The binder covers a largely helical surface of an ArsR family DNA-binding transcriptional regulator from Novosphingobium, reaching onto the neighbouring strands and loops. Small and nonpolar side chains make up much of the middle of this patch, with several arginines and lysines around it.

Target sequence: MMTRSATGTEDIADLFRVIGHPSRMGILLALVAGEHGVGALEQETAIGQPALSQQLAILRKAELVETRREAKQVFYSLNPATLHLARETIEKLCSGADDKDSIEERAVTSGPVGAAMFARVQPRR

Starting minibinder, 79 residues: HFNLPYNFSEEQMEEAERYREELAEKLKKKYAEEEPLDDEEAEELAEDVIEIYLDAKAELLDPEEAMEALKKFVEAVPQ

Modelled complex:
Amino acid sequence: MMTRSATGTEDIADLFRVIGHPSRMGILLALVAGEHGVGALEQETAIGQPALSQQLAILRKAELVETRREAKQVFYSLNPATLHLARETIEKLCSGADDKDSIEERAVTSGPVGAAMFARVQPRR
Amino acid sequence: HFNLPYNFSEEQMEEAERYREELAEKLKKKYAEEEPLDDEEAEELAEDVIEIYLDAKAELLDPEEAMEALKKFVEAVPQ
């Protein structure tokens, strides 16, 4: 999953699955303020080892975070390209939700279409 | 391939690879329900986890201390 090539919907779903874990969300939110070393992340998120390195590895594999080395220190930061992809996906969903009022108004004023949709909810055959 | 911040001896590298293999098996079990990892994916994830952990220790521990810390780290990962 984290190592799969981009395949559109599955890759996007995997991205949100990675984002949607409580520990990984906590790490991502801590990185909003700027780059952090592992020790600082441990302090800010209260995620200890061995879990913290596991979550960072998953985040890095998903390209949600990136690393910068300075001598022997490694700093983690948010990856804007991957986050923009997630943002674009949410914006698409919001556009569909905004169109809901016009679709819902048509369905309500059409009447018969709404009845047909109820019939399709029933599992038959 | 390991990119560790330590200049491990050949014996220490062999030991680290055994810990990577052990960690990979634990990670395969841990993620079996969420999304299964094949052997290559599990090994790659284990390698990344160990690199991240040891990178964090690079200024604090010498190679022998790092190997002992890695042992304890892998042992702490639940089955």
């Amino acid at each position: 999953m984290m190592t799969r090539s981009a395949t559109g919907t599955e890759d996007i779903a995997d991205l949100f699955r990675v984002i949607g874990h409580p520990s990984r969300m906590g790490i991502l939110l801590a990185l909003v303020a700027g780059e952090h070393g592992v020790g600082a992340l441990e302090q800010e998120t209260a995620i200890g080892q061995p879990a913290l390195s596991q979550q960072l590895a998953i985040l890095r594999k998903a390209e949600l975070v990136e690393t910068r080395r300075e001598a022997k220190q490694v700093f983690y930061s948010l990856n804007p390209a991957t986050l923009h992809l997630a943002r674009e996906t949410i914006e698409k969903l919001c556009s569909g939700a905004d169109d809901k009022d016009s679709i819902e108004e048509r369905a309500v004023t059409s009447g018969p279409v709404g009845a047909a949709m109820f019939a399709r909810v029933q599992p038959r055959r | 391939h390991f990119n560790l911040p330590y200049n491990f001896s050949e014996e220490q590298m062999e030991e680290a690879e055994r810990y990577r293999e052990e960690l990979a098996e634990k990670l395969k079990k841990k993620y079996a329900e969420e999304e299964p990892l094949d052997d290559e994916e599990a090994e790659e994830l284990a390698e990344d986890v160990i690199e991240i952990y040891l990178d964090a220790k690079a200024e604090l521990l010498d190679p022998e201390e790092a190997m002992e810390a890695l042992k304890k780290f892998v042992e702490a990962v639940p089955q």

All the structures and effects on binding described here come from computation, not experiment. Each step tries one or more swaps on the baseline, meaning the best design so far.

## Step 1: F73I

Once F73I is in the sequence, predicted affinity is lower. Phe73, in the binder's third helix, lies against target Gln49, Pro50 and Ser53. Isoleucine keeps no stable contact there, and binder Val77 also loses its contact with target Pro50. The shorter, branched side chain probably cannot reach across the gap that the ring fills. Phe73 stays.

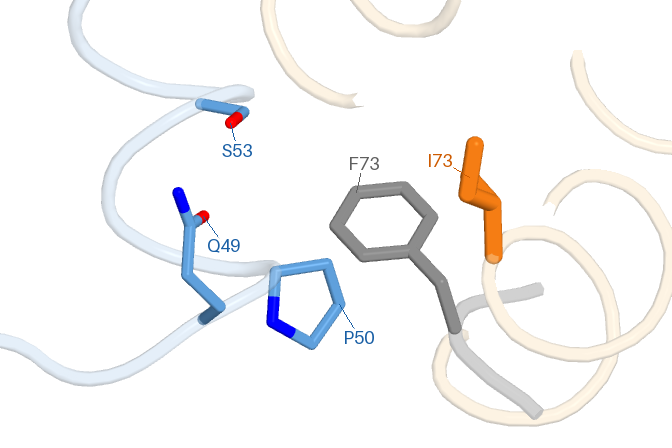
F73I beside target Gln49, Pro50 and Ser53, with the old side chain gray, the new one orange and target residues blue. Dashes in these pictures mark polar contacts in a single prediction; the description keeps to bonds found in a majority of the models.

## Step 2: D48F+I52V

With D48F+I52V, modelled binding weakens sharply. In the binder's second helix, Asp48 only grazes target Ala57 and Arg60, whereas phenylalanine rests on both and on Lys61. Binder Ile52 sits among target Ser53, Leu56, Ala57, Arg60 and Tyr76, and valine no longer reaches Arg60. Binder Phe73 also loses target Gln49. Either swap could be responsible, and the pair is dropped despite the new ring's added contacts.

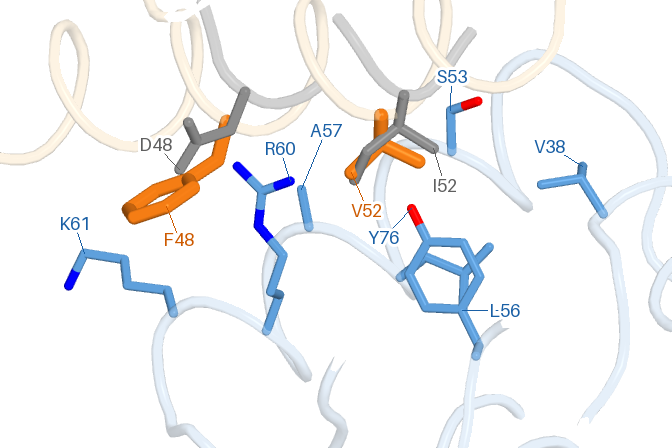
D48F+I52V with target residues including Leu56, Ala57, Arg60, Lys61 and Tyr76.

## Step 3: E35P

Predicted binding after E35P is worse than the baseline's. Glu35, in a binder loop, forms a salt bridge with target Arg17 while sitting near the like charge of target Asp14. Proline removes both interactions. The bridge may be worth more than the repulsion costs, or proline may constrain the loop unfavourably. Glu35 is kept.

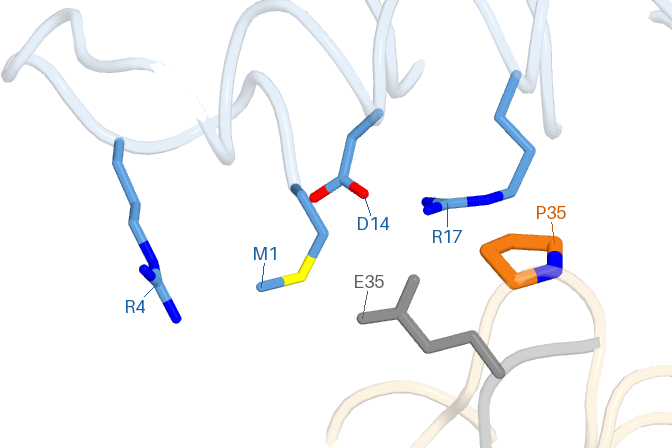
E35P near target Asp14 and Arg17.

## Step 4: V49I+Y53N

Set against the baseline, the V49I+Y53N variant is predicted to bind far more weakly. Isoleucine keeps binder Val49's contacts with target Ser53 and Gln54 and adds Ala57. Binder Tyr53 leans on target Gln49, but asparagine only brushes that residue and target Ser53. Binder Phe73 loses target Gln49 too. Losing the aromatic cover on this glutamine is a plausible cause, though the swaps are not tested separately. Neither is kept.

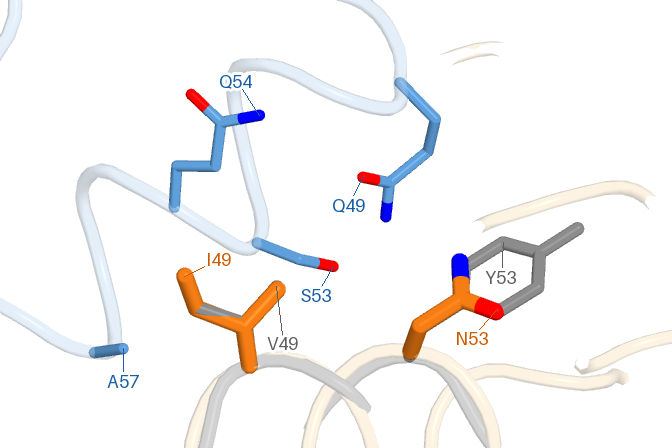
V49I+Y53N facing target Gln49, Ser53, Gln54 and Ala57.

## Step 5: L37Y

When L37Y is applied, the hold on the target is expected to strengthen. Leu37, in the binder's loop, has no lasting contact with the target. Tyrosine hydrogen-bonds to target Arg17 and lies against Ile58 and Lys61, a mixed surface that seems suited to a ring with a polar tip.

Other binder residues join in: Pro36 now meets target Arg17, while Glu41 and Leu45 meet target Lys61. The gain may therefore reflect a closer fit of this whole region. The L37Y design becomes the baseline.

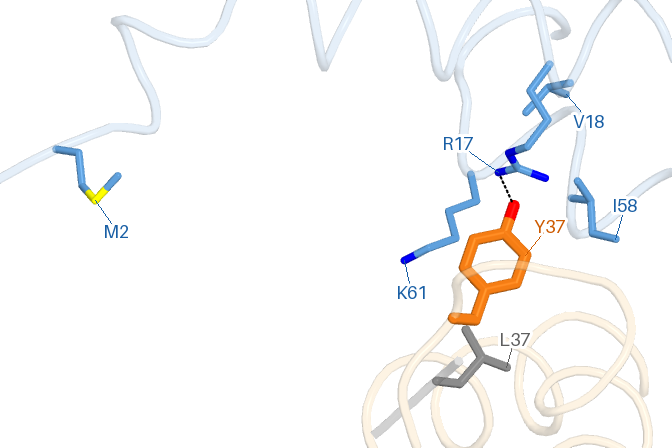
L37Y with target residues including Arg17, Val18, Ile58 and Lys61.

## Step 6: E51Y

After E51Y, computed affinity holds about level. Binder Glu51 skims target Arg60, and tyrosine instead makes a hydrogen bond to target Arg69. A new hydrogen bond need not be a net gain, perhaps because it replaces bonds to water, and here a negative charge near arginines is lost as well. The baseline keeps Glu51.

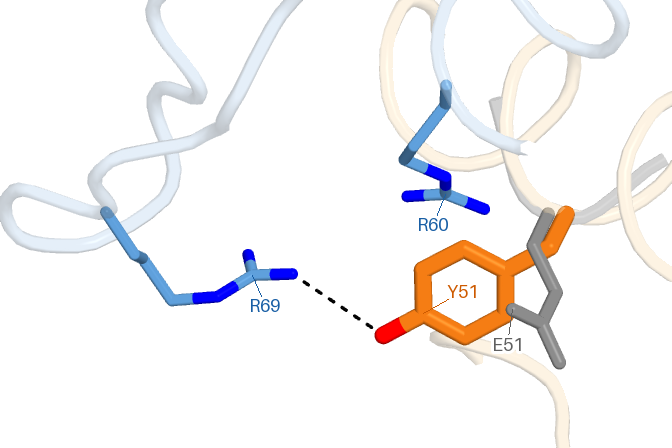
E51Y near target Arg60 and Arg69.

## Step 7: E59R

Once E59R is in place, predicted affinity drops. Binder Glu59 rests against target Lys72 and Gln73, while arginine makes only glancing contact with these and Gly39. A positive charge beside the lysine is probably unwelcome.

The interface also shifts. Binder Val49 gains target Ala57, and binder Tyr53 gains target Pro50 and Ser53. However, binder Lys30 loses its hydrogen bond to target Gln54, and binder Tyr31 and Tyr37 leave target Ile58. The swap is discarded.

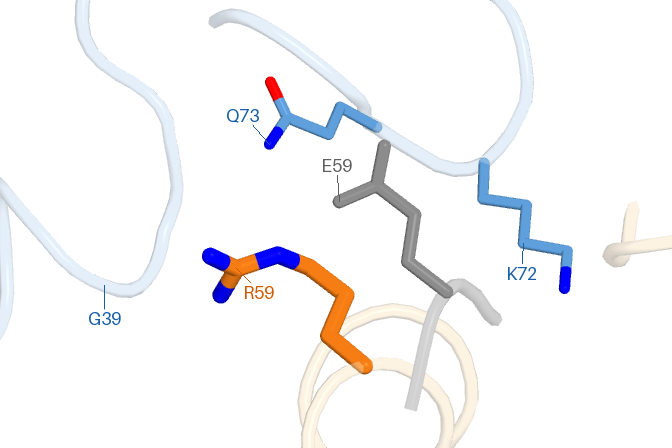
E59R beside target Gly39, Lys72 and Gln73.

## Step 8: P36G

With P36G, binding weakens in the model. Binder Pro36 sits against target Arg17, a contact glycine does not keep. Binder Tyr31 and Tyr37 come off target Ile58, binder Tyr31 replaces Lys30 as the hydrogen-bond partner of target Gln54, and binder Val49 picks up target Ala57. Proline's stiffness may help position the loop, which glycine would loosen. Pro36 remains.

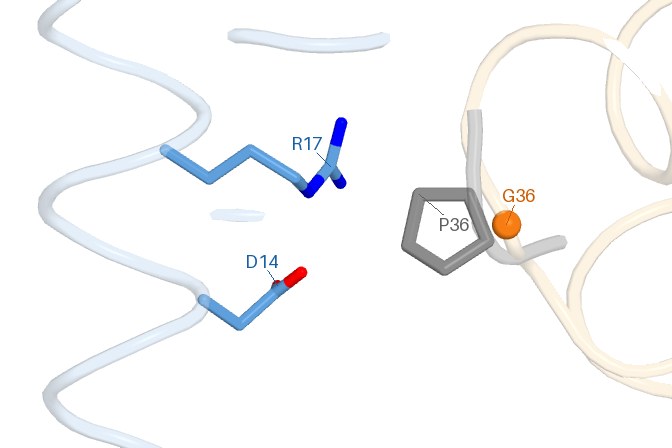
P36G near target Asp14 and Arg17.

## Step 9: V49W

Computed binding after V49W is far worse than the baseline's. Like binder Val49, tryptophan touches target Ser53 and Gln54. It also presses on target Pro50 and hydrogen-bonds to its backbone. Meanwhile, binder Lys30 loses its bond to target Gln54, and binder Tyr37 loses target Ile58 and Lys61. The bulky ring likely gains local contacts by disturbing the wider fit. The swap is not kept.

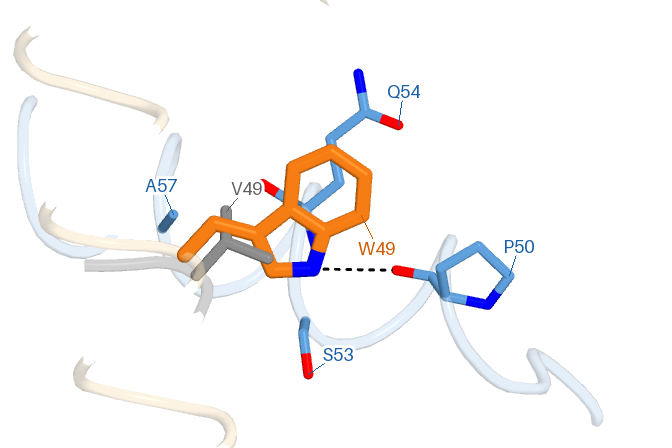
V49W facing target Pro50, Ser53, Gln54 and Ala57.

## Step 10: I52R+E59I

Compared with the baseline, the I52R+E59I variant is predicted to bind much more weakly. It cannot be placed reliably on the target, so there are no new contacts to interpret. Replacing binder Ile52 with arginine would push a positive charge into a mostly nonpolar site beside target Arg60. That is a reasonable suspect, but losing binder Glu59 next to target Lys72 could contribute. Both swaps are dropped.

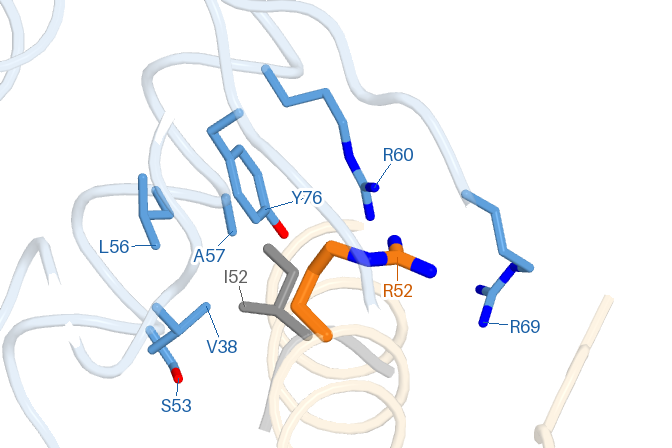
I52R laid onto the earlier design's pose, among target Leu56, Ala57, Arg60, Arg69 and Tyr76.

## Step 11: E41Q+Y53F

When E41Q+Y53F is applied, binding is expected to stay about the same. Binder Gln41 touches target Lys61 as the glutamate does, and binder Phe53 covers target Gln49 as the tyrosine does. This suggests that neither the charge nor the hydroxyl matters much, unless their effects cancel. The baseline is unchanged.

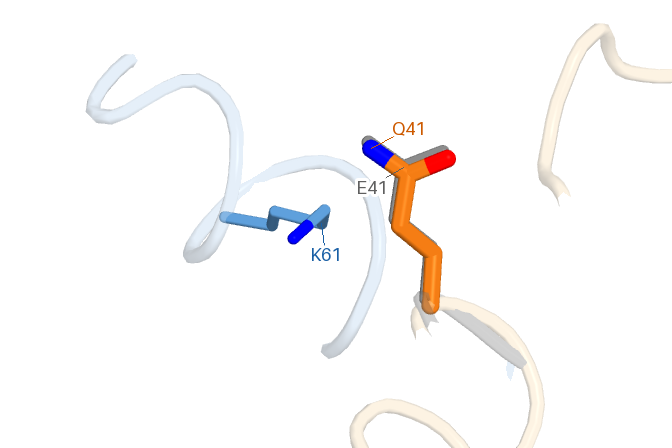
E41Q beside target Lys61.

## Step 12: I52T

As a result of I52T, predicted affinity decreases. Threonine retains target Ser53 and Leu56 but gives up Ala57, Arg60 and Tyr76. Binder Tyr37 also loses target Ile58, and binder Glu41 and Leu45 lose target Lys61. A new hydrogen bond from binder Tyr31 to target Gln54 and a contact from binder Val49 to target Ala57 do not compensate.

Because this swap comes alone, it speaks directly to binder position 52: a smaller, more polar side chain apparently underfills the site. Ile52 stays.

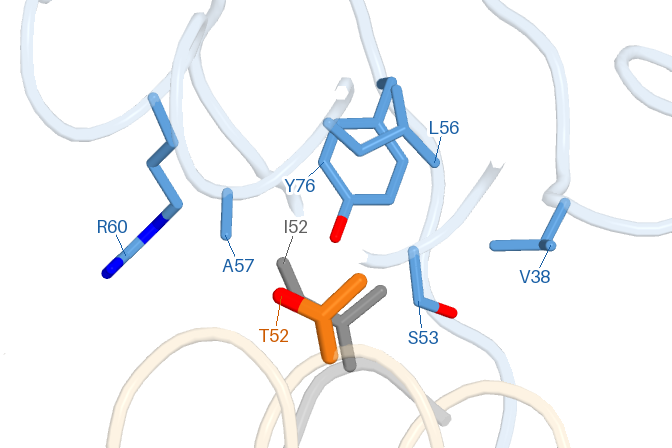
I52T among target Ser53, Leu56, Ala57, Arg60 and Tyr76.

## Step 13: I52K+Y53L

Once I52K+Y53L is in the sequence, computed affinity is far lower. No trustworthy arrangement of the complex emerges. Lysine would bring a charge to binder Ile52's site near target Leu56 and Arg60, while leucine would remove the ring over target Gln49. Their shares of the loss are unknown, and neither is carried forward.

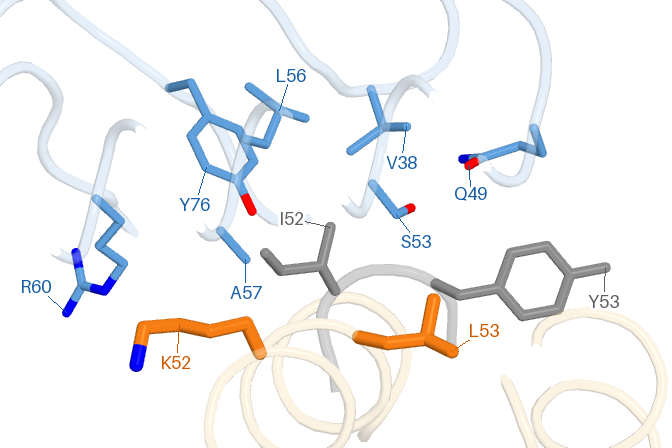
I52K+Y53L with target residues including Gln49, Leu56, Arg60 and Tyr76.

## Step 14: E44A+E59M

With E44A+E59M, modelled binding holds roughly steady. Alanine removes binder Glu44's salt bridge to target Lys61, and methionine preserves binder Glu59's contacts with target Lys72 and Gln73. Neither negative charge looks essential, although a gain from one swap could hide a loss from the other. The baseline keeps both glutamates.

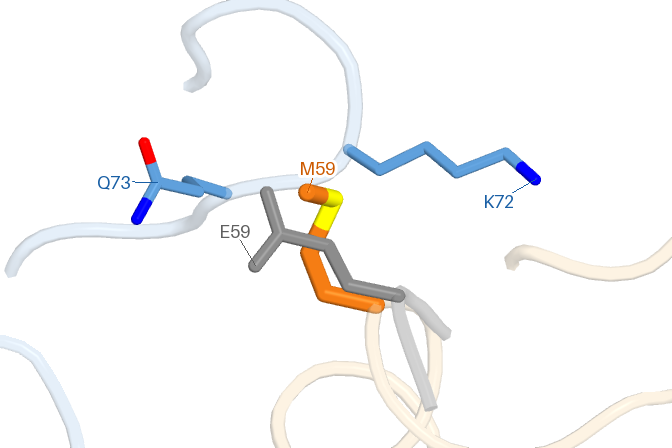
E59M beside target Lys72 and Gln73.

## Step 15: Y37E+V49D

Predicted binding after Y37E+V49D is much worse than the baseline's. The model finds no dependable placement, so any explanation rests on the old contacts. Glutamate removes the binder ring that lies on target Ile58 and Lys61. Aspartate puts a charge where binder Val49 meets target Ser53 and Gln54, and shedding its water there could be costly. The pair is set aside.

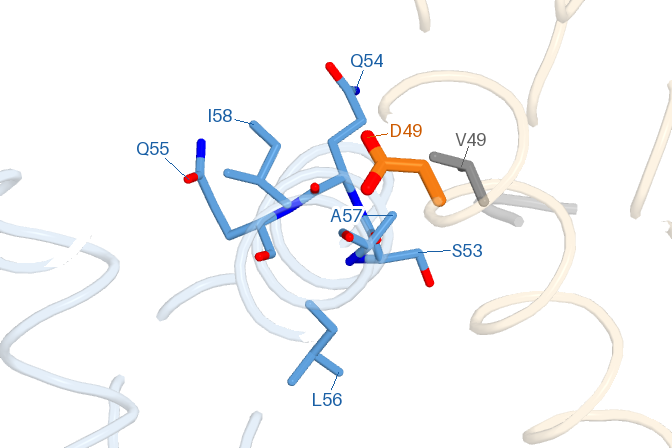
V49D laid onto the earlier design's pose, near target Ser53, Gln54, Ala57 and Ile58.

## Step 16: V49T+A76L

Against the baseline, the V49T+A76L variant is predicted to bind more tightly. Binder Thr49 touches target Ser53 and Gln54 just as valine does, and binder Leu76 touches target Pro50 just as alanine does, so the contacts alone do not explain the gain. Threonine may suit its polar neighbours while keeping valine's shape, or leucine may cover the proline more fully. Both swaps are kept, with neither credited alone.

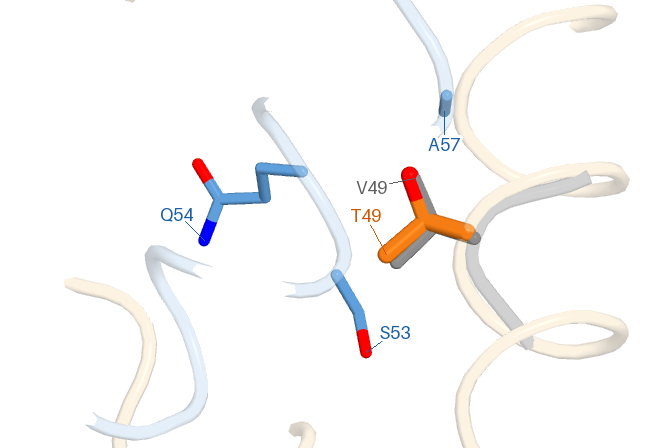
V49T facing target Ser53, Gln54 and Ala57.

## The resulting design

The best design overall carries L37Y+V49T+A76L. It is predicted to bind far better than the start, and its interface is modelled with confidence.

Final sequence: HFNLPYNFSEEQMEEAERYREELAEKLKKKYAEEEPYDDEEAEELAEDTIEIYLDAKAELLDPEEAMEALKKFVELVPQ

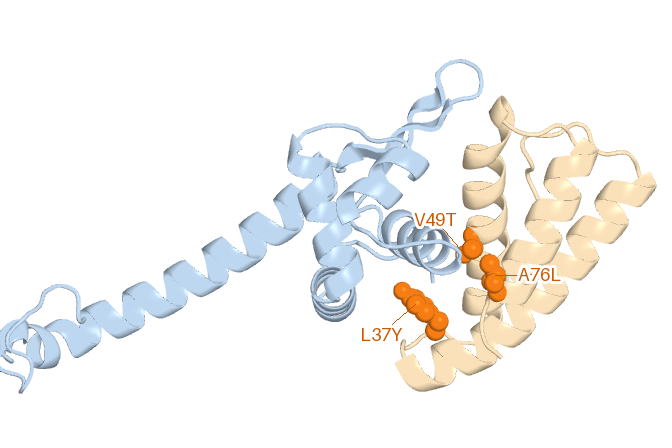
The whole final complex, with the target pale blue, the binder pale orange and side chains that differ from the start as orange spheres.

## What this target wants

At the centre, the predictions favor a nonpolar side chain at binder position 52, with isoleucine spanning target Leu56, Ala57, Arg60 and Tyr76. Position 49 does best compact and uncharged, as valine or threonine. Around target Gln49 and Pro50, the favored binder has Phe73, probably an aromatic ring at 53, and Leu76 when paired with Thr49.

In the binder's loop, the predictions favor Glu35, Pro36 and Tyr37, which together engage target Arg17, with the tyrosine extending to Ile58 and Lys61. In the final model, binder Glu35 also pairs with target Arg24. Binder Asp55 forms a salt bridge with target Arg69, though no swap tests its value. Binder positions 41, 44 and 51 appear more tolerant.

The predictions argue against polar or charged side chains at binder position 52 and against great bulk or a negative charge at 49, although the evidence on charge at both comes from paired swaps. They also disfavor arginine at 59, proline at 35 and glycine at 36. Be wary of any swap that adds contacts locally while pulling Tyr37 off the target's Ile58 and Lys61.